Client: The target is a DUF2384 domain-containing protein from Deferribacterales, possibly just one domain of it: MLANREEFLPEHIDPKKLNHVALKSFFNICEKWGIKSYKDQMTLLGLTSKSTFYEWKKNLQGNLSKDTLERISYILGIYKALQILLPYSANEWIKTKNPIFDDRTPLEIMLKGRVADLYIIKRYLDAERGSLYD

The starting minibinder is: MSKEELKKLAKEVKEVFKNADPEEVVKVALELGDKFNLSKVKRFHGRMLALVMLDAIHKLIEKGDYEKAGKVAEEILRRLR

Folding the sequences together gives this model.
Amino acid sequence: MLANREEFLPEHIDPKKLNHVALKSFFNICEKWGIKSYKDQMTLLGLTSKSTFYEWKKNLQGNLSKDTLERISYILGIYKALQILLPYSANEWIKTKNPIFDDRTPLEIMLKGRVADLYIIKRYLDAERGSLYD
Amino acid sequence: MSKEELKKLAKEVKEVFKNADPEEVVKVALELGDKFNLSKVKRFHGRMLALVMLDAIHKLIEKGDYEKAGKVAEEILRRLR
Repeated sequence: MLANREEFLPEHIDPKKLNHVALKSFFNICEKWGIKSYKDQMTLLGLTSKSTFYEWKKNLQGNLSKDTLERISYILGIYKALQILLPYSANEWIKTKNPIFDDRTPLEIMLKGRVADLYIIKRYLDAERGSLYD
Repeated sequence: MSKEELKKLAKEVKEVFKNADPEEVVKVALELGDKFNLSKVKRFHGRMLALVMLDAIHKLIEKGDYEKAGKVAEEILRRLR
């Protein structure tokens, strides 16, 4: 399984367009999932600067690090998997305690702040998607 | 039954799934997925099964199949309350 999204980017992709789409997607997903806290959103992005965060949110543009782009890639993958698995109950799933995660919610795991935490959730959902395809 | 009444039933189903014995929830969800021919539920075996069943009820409500949505929800409540 390939974990590094950058290996698949064509060399002619405009970095400004990529960063714009990534941020737009991220904030749309936060809206869909009801993640309203700026601290939570910064944690998901791997940001520590509140001023950078609000600049990115206002402009939907910025110089995203590889780490932030990887985080957004995993979050988008999680969102897409949930749209397939639970088109009507995705929000409930991310906020429901789950024995697989030691009775933590998937959102609590995602908010631990590490890229690996996002990957754990994405990998779990990718496996569940595989069980739906015969 | 109205769309609003069905949404109330779906909330009751959600609470019952949350509070019931997880093994009984899985058993009931699989049995009712088969009984009501809910194809996604029937193909699912993991611990997301309660949410997949709830998602199936919401799908029935949104496509206007209120009779089936109500029957599924009421049978879940009958078995797990």

Consultant: Every structure and outcome here comes from computation, and none reflects a measured affinity.

Client: What happens with M48F/D55G, both in the binder's fourth helix?

Consultant: The starting design, our template, cannot be placed reliably on the target, so Met48 and Asp55 have no known partners. The substitutions are predicted to diminish binding. The candidate's position is also uncertain, leaving no contacts to explain why.

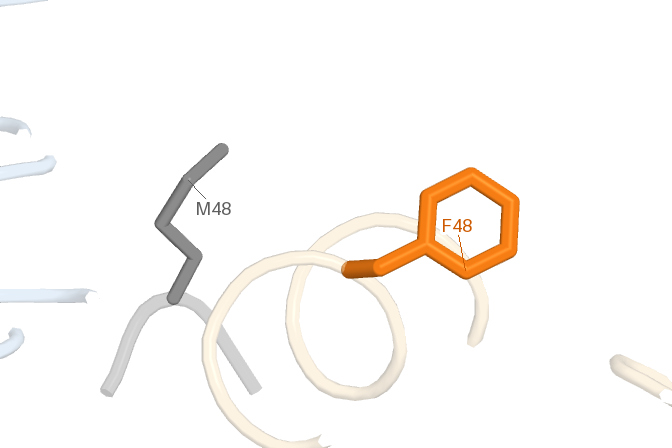
M48F with the earlier binder superposed, in the close-up colours of gray for old side chains, orange for new and blue for target residues, though none of the last is near enough to appear. Here and below, any dashes link polar atoms that lie close in one sampled model; the discussion ignores those that don't recur across predictions.

Client: How about R43H/L51H/D55L, where Arg43 is in binder helix 3 and the others are in helix 4?

Consultant: None has an established contact to begin with. The modelled interaction gets weaker, and no dependable binding mode emerges.

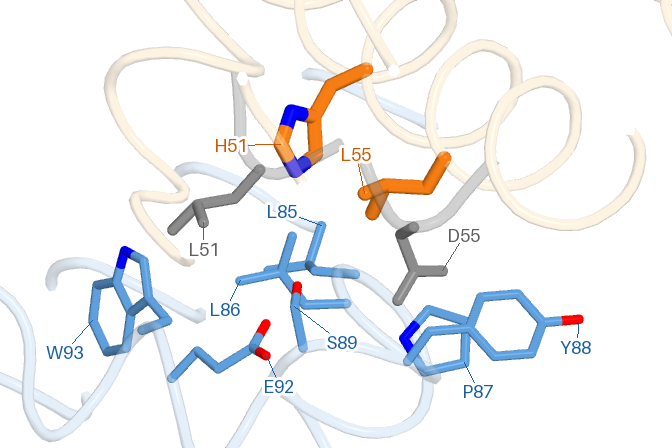
L51H and D55L with target Leu85 through Ser89, Glu92 and Trp93.

Client: R47Q/D55Q/K59L takes three charged residues out of binder helix 4. What does that do?

Consultant: Their original partners are unknown, and predicted binding is reduced. Neutralizing this stretch does not settle the binder onto the target.

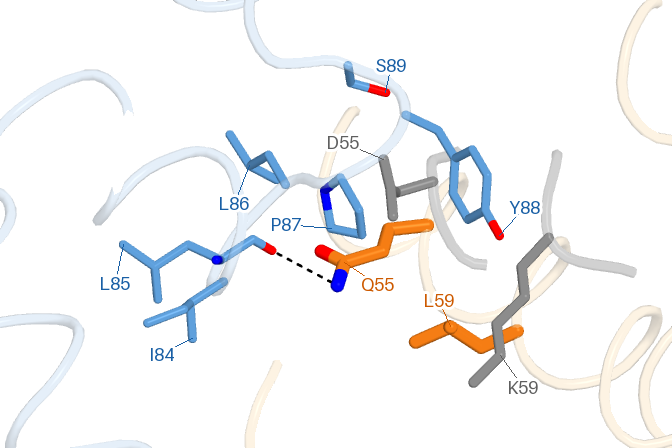
D55Q and K59L with target Ile84 through Ser89.

Client: And R43L/L51M/K59R?

Consultant: Again the old residues have no assignable contacts. This set is expected to reduce affinity. Two of the substitutions are chemically conservative, but without a trustworthy complex I cannot single out the third.

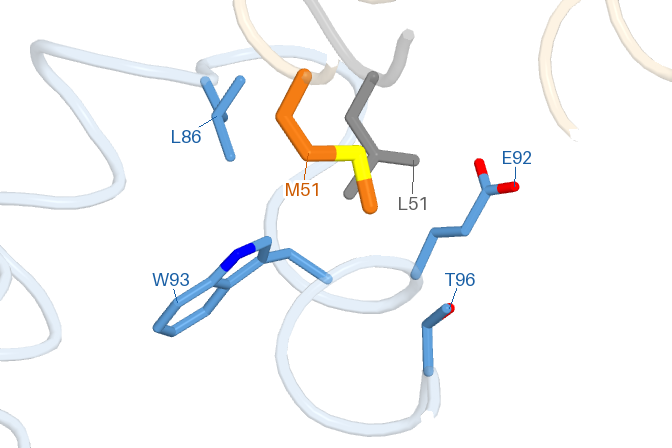
L51M with target Leu86, Glu92, Trp93 and Thr96.

Client: What about R43Q/F44M/D55K, which includes the binder loop before helix 4?

Consultant: Phe44, in that loop, has no defined partner, like the other two. Binding is predicted to diminish. With the charge at binder position 55 reversed, the placement remains unresolved.

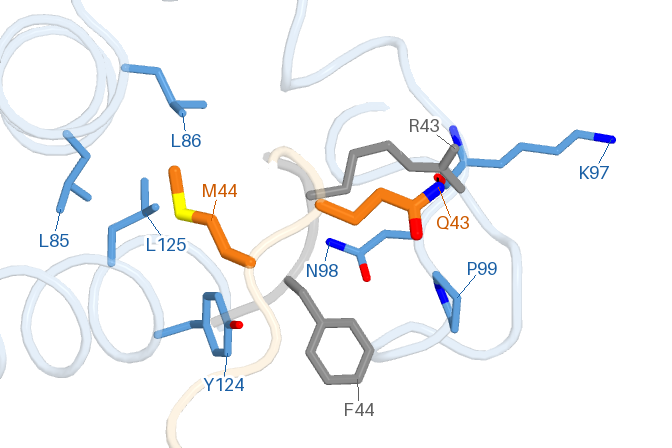
R43Q and F44M, with the earlier binder superposed, near target Leu85, Leu86, Pro99 and Tyr124.

Client: Suppose binder helix 4 gets M48L/L51A/D55Q.

Consultant: There are no firm contacts to start from, and the modelled interaction weakens. Alanine offers less nonpolar surface than leucine, but the structure is too uncertain to say whether that matters.

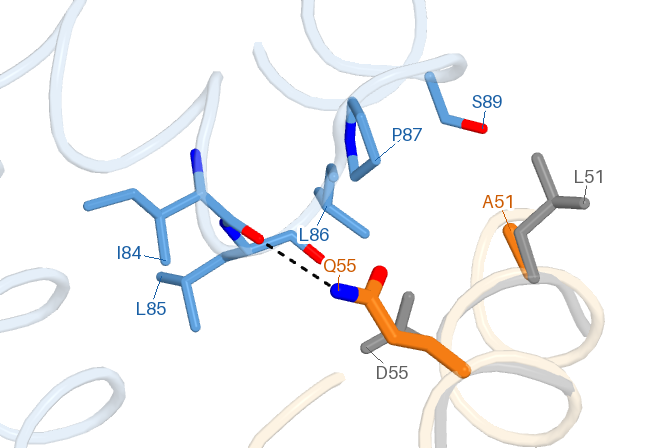
L51A and D55Q, with the earlier binder superposed, near target Ile84 through Pro87 and Ser89.

Client: K14F/D55H/E62W puts rings on binder helices 1 and 4. How does it fare?

Consultant: It replaces three charged residues whose partners are undetermined. Predicted binding is reduced, and the rings find no convincing site.

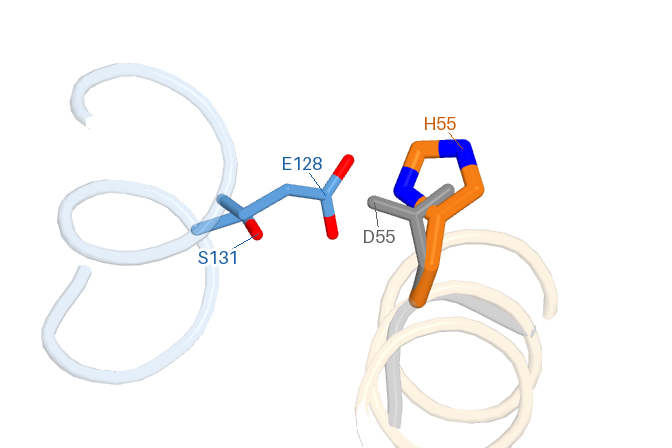
D55H, with the earlier binder superposed, near target Glu128 and Ser131.

Client: What if both rings go on helix 4, as M48Y/D55F?

Consultant: Binder Met48 and Asp55 have no reliable contacts in the template. The pair is expected to lower affinity, with no clear structural explanation.

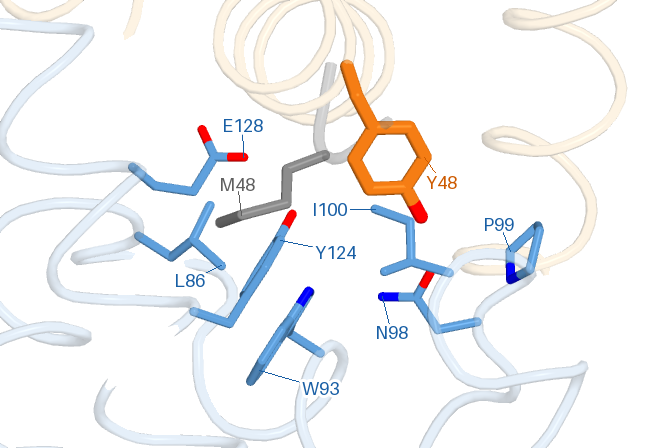
M48Y with target residues including Leu86, Trp93, Pro99, Tyr124 and Glu128.

Client: And K40W/D55M/H58L, across binder helices 3 and 4?

Consultant: These polar residues, none with a known partner, become hydrophobic. The modelled interaction gets weaker, and the extra nonpolar surface brings no definite way of docking.

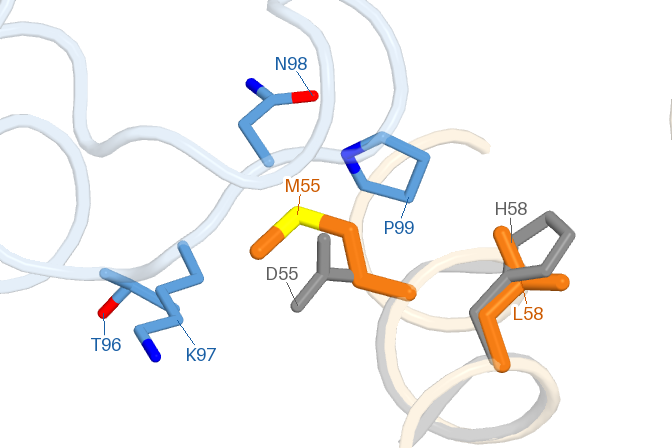
D55M and H58L, with the earlier binder superposed, near target Thr96 through Pro99.

Client: What does a more acidic binder do, with K40E/D55E/K59E?

Consultant: I cannot say what the two lysines or the aspartate touch. The substitutions are predicted to diminish binding, and the orientation stays too doubtful to blame any particular repulsion.

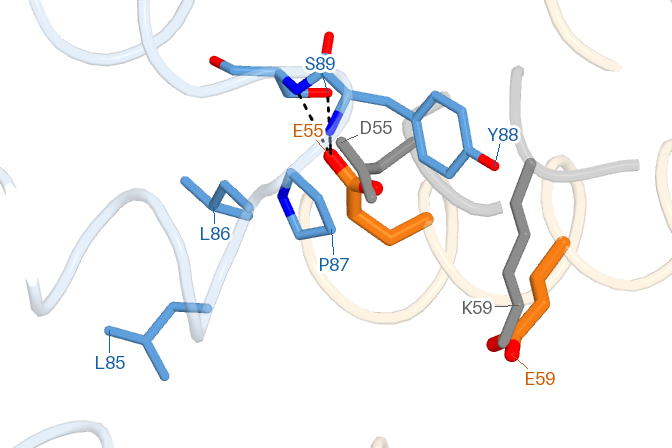
D55E and K59E with target Leu85 through Ser89.

Client: How does F44L/D55Q compare?

Consultant: Neither the binder's loop phenylalanine nor its aspartate has a settled contact. Predicted binding is reduced, again for no visible reason, so the starting design remains the template.

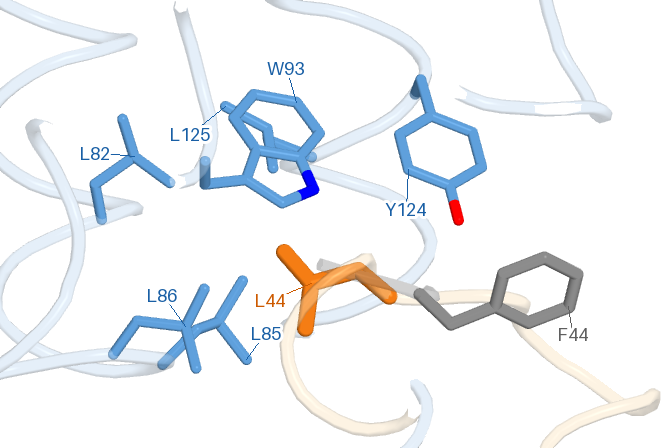
F44L, with the earlier binder superposed, near target Leu82, Leu85, Leu86, Trp93, Tyr124 and Leu125.

Client: What about F44H/L51F/V52K?

Consultant: Binder Phe44 in the loop, and Leu51 and Val52 in helix 4, have no established partners. The modelled interaction gets far stronger, and this candidate becomes the template.

There is now a well-defined interface. Binder Phe51 nestles against target Leu86, Ser89, Glu92, Trp93 and Thr96. Binder Lys52 lies along target Leu86 and donates a hydrogen bond to the backbone of Leu85. Binder His44 hydrogen-bonds to target Glu128 and rests against Leu132. Plausibly the broad ring supplies a hydrophobic anchor while the two polar groups fix the orientation, but the three arrive together and share the credit.

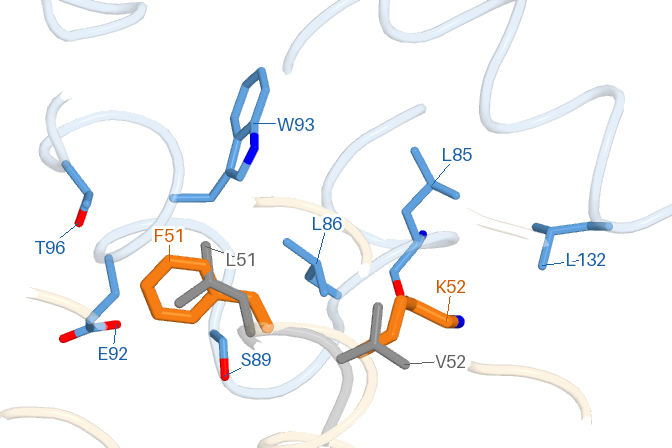
L51F and V52K with target Leu85, Leu86, Ser89, Glu92, Trp93, Thr96 and Leu132.

Client: On that template, what does K14R/K52F/H58S do?

Consultant: Binder Lys14, in helix 1, forms a salt bridge with target Glu92. Binder Lys52 has its bond to the target's Leu85 backbone, and binder His58 leans on target Tyr88. The combination is expected to reduce affinity.

Binder Arg14 keeps the salt bridge and Ser58 still meets target Tyr88. Binder Phe52 touches target Leu85, Leu86 and Leu132, but its ring cannot donate the hydrogen bond. That loss may be the cost, although serine is also smaller than histidine, and binder Pro22, Arg43 and Arg47 each lose a contact.

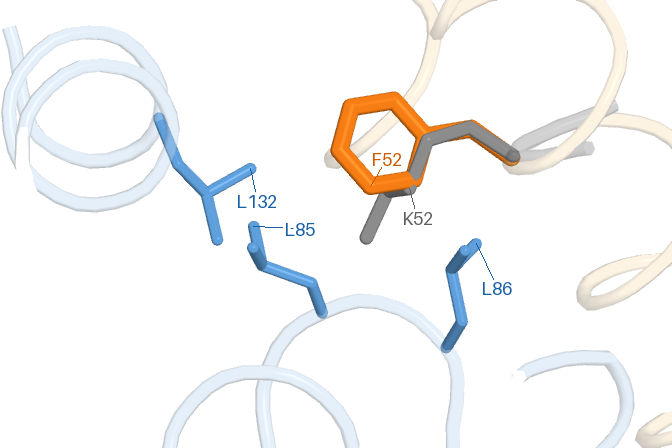
K52F with target Leu85, Leu86 and Leu132.

Client: And K18I/F51L?

Consultant: Binder Lys18, in helix 1, only grazes target Glu92 and Thr96, while Phe51 covers the patch around target Leu86 and Trp93. Predicted binding is sharply reduced.

Binder Ile18 now sits against target Thr96. Binder Leu51 keeps the other partners of the phenylalanine but no longer reaches that threonine. I suspect leucine fills the site less well than a flat ring, though the substitution at 18 could contribute.

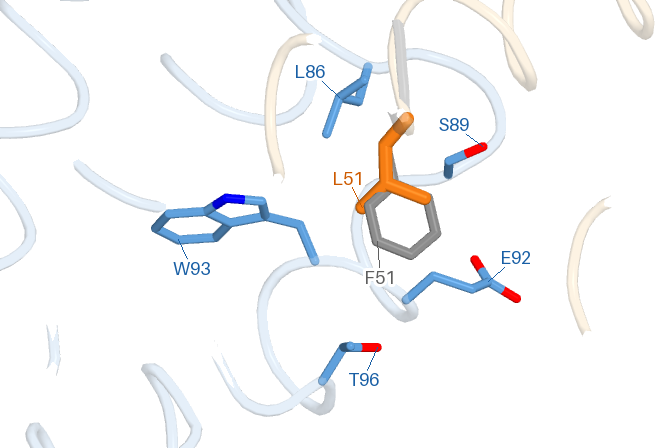
F51L with target Leu86, Ser89, Glu92, Trp93 and Thr96.

Client: What happens with P22I/D55L?

Consultant: Binder Pro22, in helix 2, touches target Pro99. Binder Asp55 lies against target Leu86 and Tyr88, and hydrogen-bonds to the backbone of Tyr88 and Ser89 and to the serine's side chain. The modelled interaction gets much weaker, and the binder can no longer be placed with confidence.

A carboxylate suits a loop that presents backbone NH groups and a hydroxyl. Leucine is similar in size but satisfies none of them. That is the likelier cause, though P22I is not separated from it.

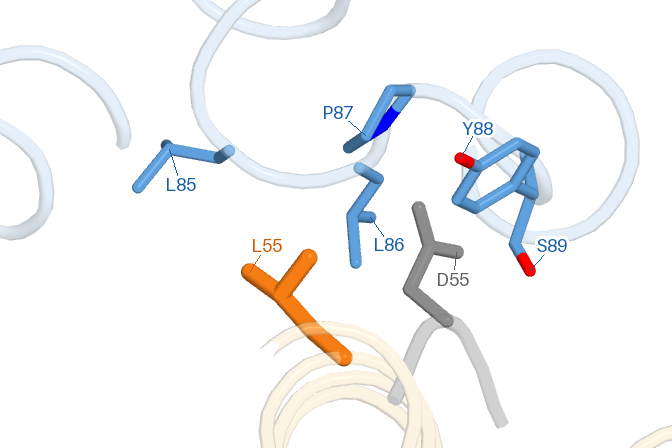
D55L with target Leu85 through Ser89.

Client: How about P22E/K59Y?

Consultant: Binder Pro22 has its contact with target Pro99, and Lys59 in helix 4 just brushes target Pro87 and Tyr88. Predicted binding is essentially unchanged, so the template stays.

Binder Glu22 still meets target Pro99, and Tyr59 only skims target Tyr88. Binder Arg43 and Arg47 lose hydrogen bonds to the target backbone, while Arg47 trades target Thr96 for Pro99. These contacts seem negotiable. The tolerance for glutamate at 22 also adds some weight to Asp55 as the explanation for the previous candidate.

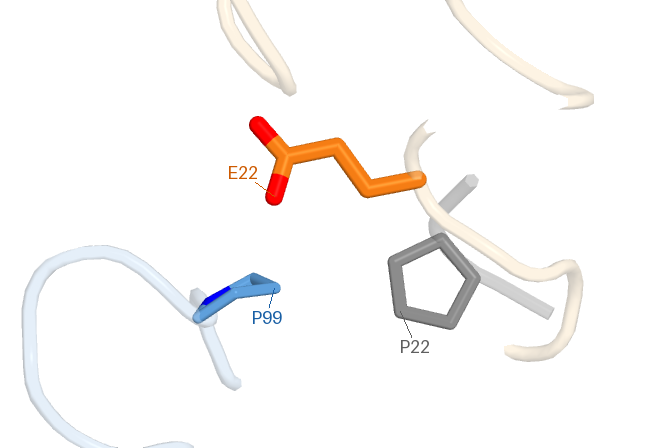
P22E with target Pro99.

Client: And K18T/F51M?

Consultant: Binder Lys18 again starts at the fringe of target Glu92 and Thr96, with Phe51 seated in its patch. This pair is predicted to diminish binding.

Binder Thr18 makes only glancing contact with target Thr96 and Lys97. Binder Met51 keeps target Leu86, Glu92 and Trp93 but loses Ser89 and Thr96. Among other shifts, binder His45 loses a hydrogen bond to target Glu128, and binder His58 gains one to target Glu92. Both nonaromatic replacements for Phe51 cover less of the site, which suggests the ring matters, although both candidates also give up Lys18.

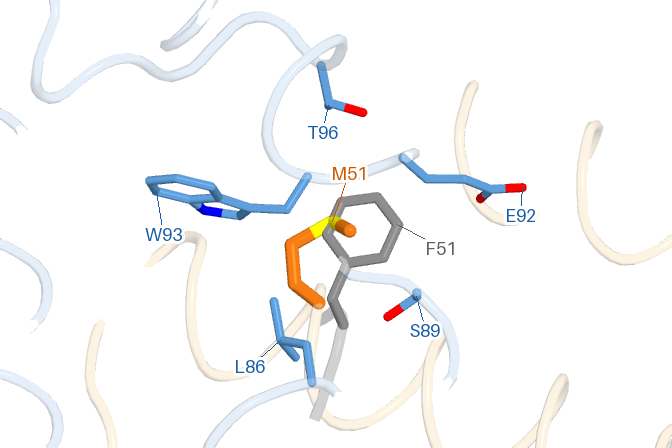
F51M with target Leu86, Ser89, Glu92, Trp93 and Thr96.

Client: What does K14L/E62D do?

Consultant: Binder Lys14 holds the salt bridge to target Glu92, and Glu62 in helix 4 rests against target Tyr88. The substitutions are expected to enhance affinity, and this candidate becomes the template.

Binder Leu14 stays against target Glu92 without the salt bridge. Binder Asp62 keeps the contact with target Tyr88 and adds a hydrogen bond to it. Binder Lys18 also settles onto target Thr96 as Arg47 leaves it. The shorter acid may position its carboxylate better for the tyrosine, and exposed salt bridges often contribute little. Still, neither substitution appears alone, so either could drive the gain.

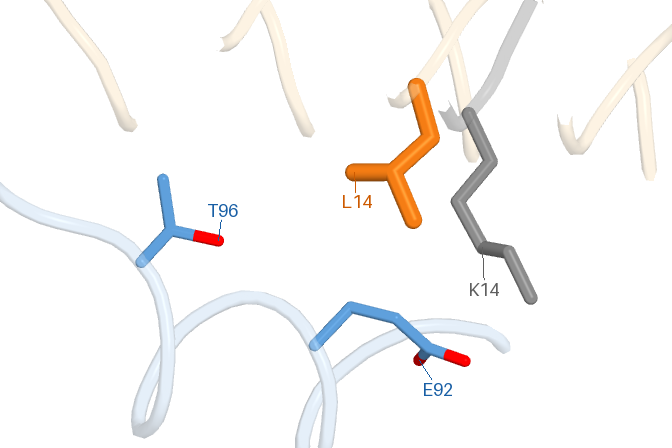
K14L with target Glu92 and Thr96.

Client: And H58L/K59Y?

Consultant: In this template, binder His58 and Lys59 both lie against target Tyr88. The modelled interaction stays about the same, and the substitutions are not carried forward.

Binder Leu58 and Tyr59 both keep that contact, and binder Leu54 picks up one with target Ser89. These positions apparently provide a surface for the tyrosine that different side chains can supply.

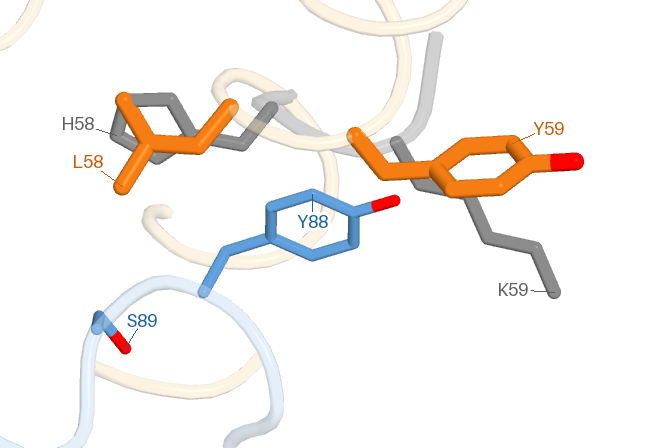
H58L and K59Y with target Tyr88 and Ser89.

Client: Which design comes out best overall?

Consultant: The one combining F44H/L51F/V52K with K14L/E62D. Its predicted binding is far stronger than the starting design's, and its interface is modelled with confidence. Its sequence is: MSKEELKKLAKEVLEVFKNADPEEVVKVALELGDKFNLSKVKRHHGRMLAFKMLDAIHKLIDKGDYEKAGKVAEEILRRLR

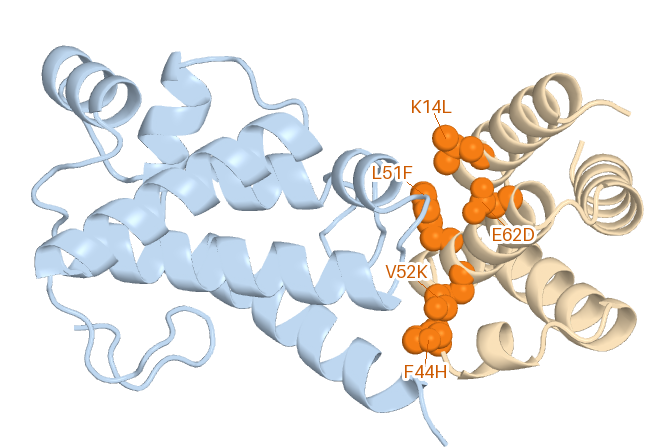
The whole final complex, with the target pale blue, the binder pale orange and side chains that differ from the start as orange spheres.

Client: So what does this target want from a binder?

Consultant: The predictions favor a helix that sets hydrophobic side chains against target Leu86 and Trp93 and offers polar partners to the backbone nearby. On the binder, that means an aromatic ring at 51, alongside Met48, which touches target Leu85, Leu86, Trp93 and Glu128. It also means a long hydrogen-bond donor such as Lys52 for the target's Leu85 backbone, and a short acceptor such as Asp55 for its Tyr88 and Ser89.

At one end of the interface, binder His44 and His45 hydrogen-bond to target Glu128. At the other, binder Asp62 bonds to target Tyr88. Binder positions 22, 58 and 59 look more permissive, and position 14 can do without its positive charge.

The predictions argue against replacing Phe51 with leucine or methionine, and against trading the hydrogen bonds of Lys52 or Asp55 for hydrophobic bulk. Every candidate altering Asp55 has reduced predicted binding, though most of those comparisons lack a reliable structure. Since all the substitutions come in groups, each preference is an inference about a binder whose real affinity is unknown.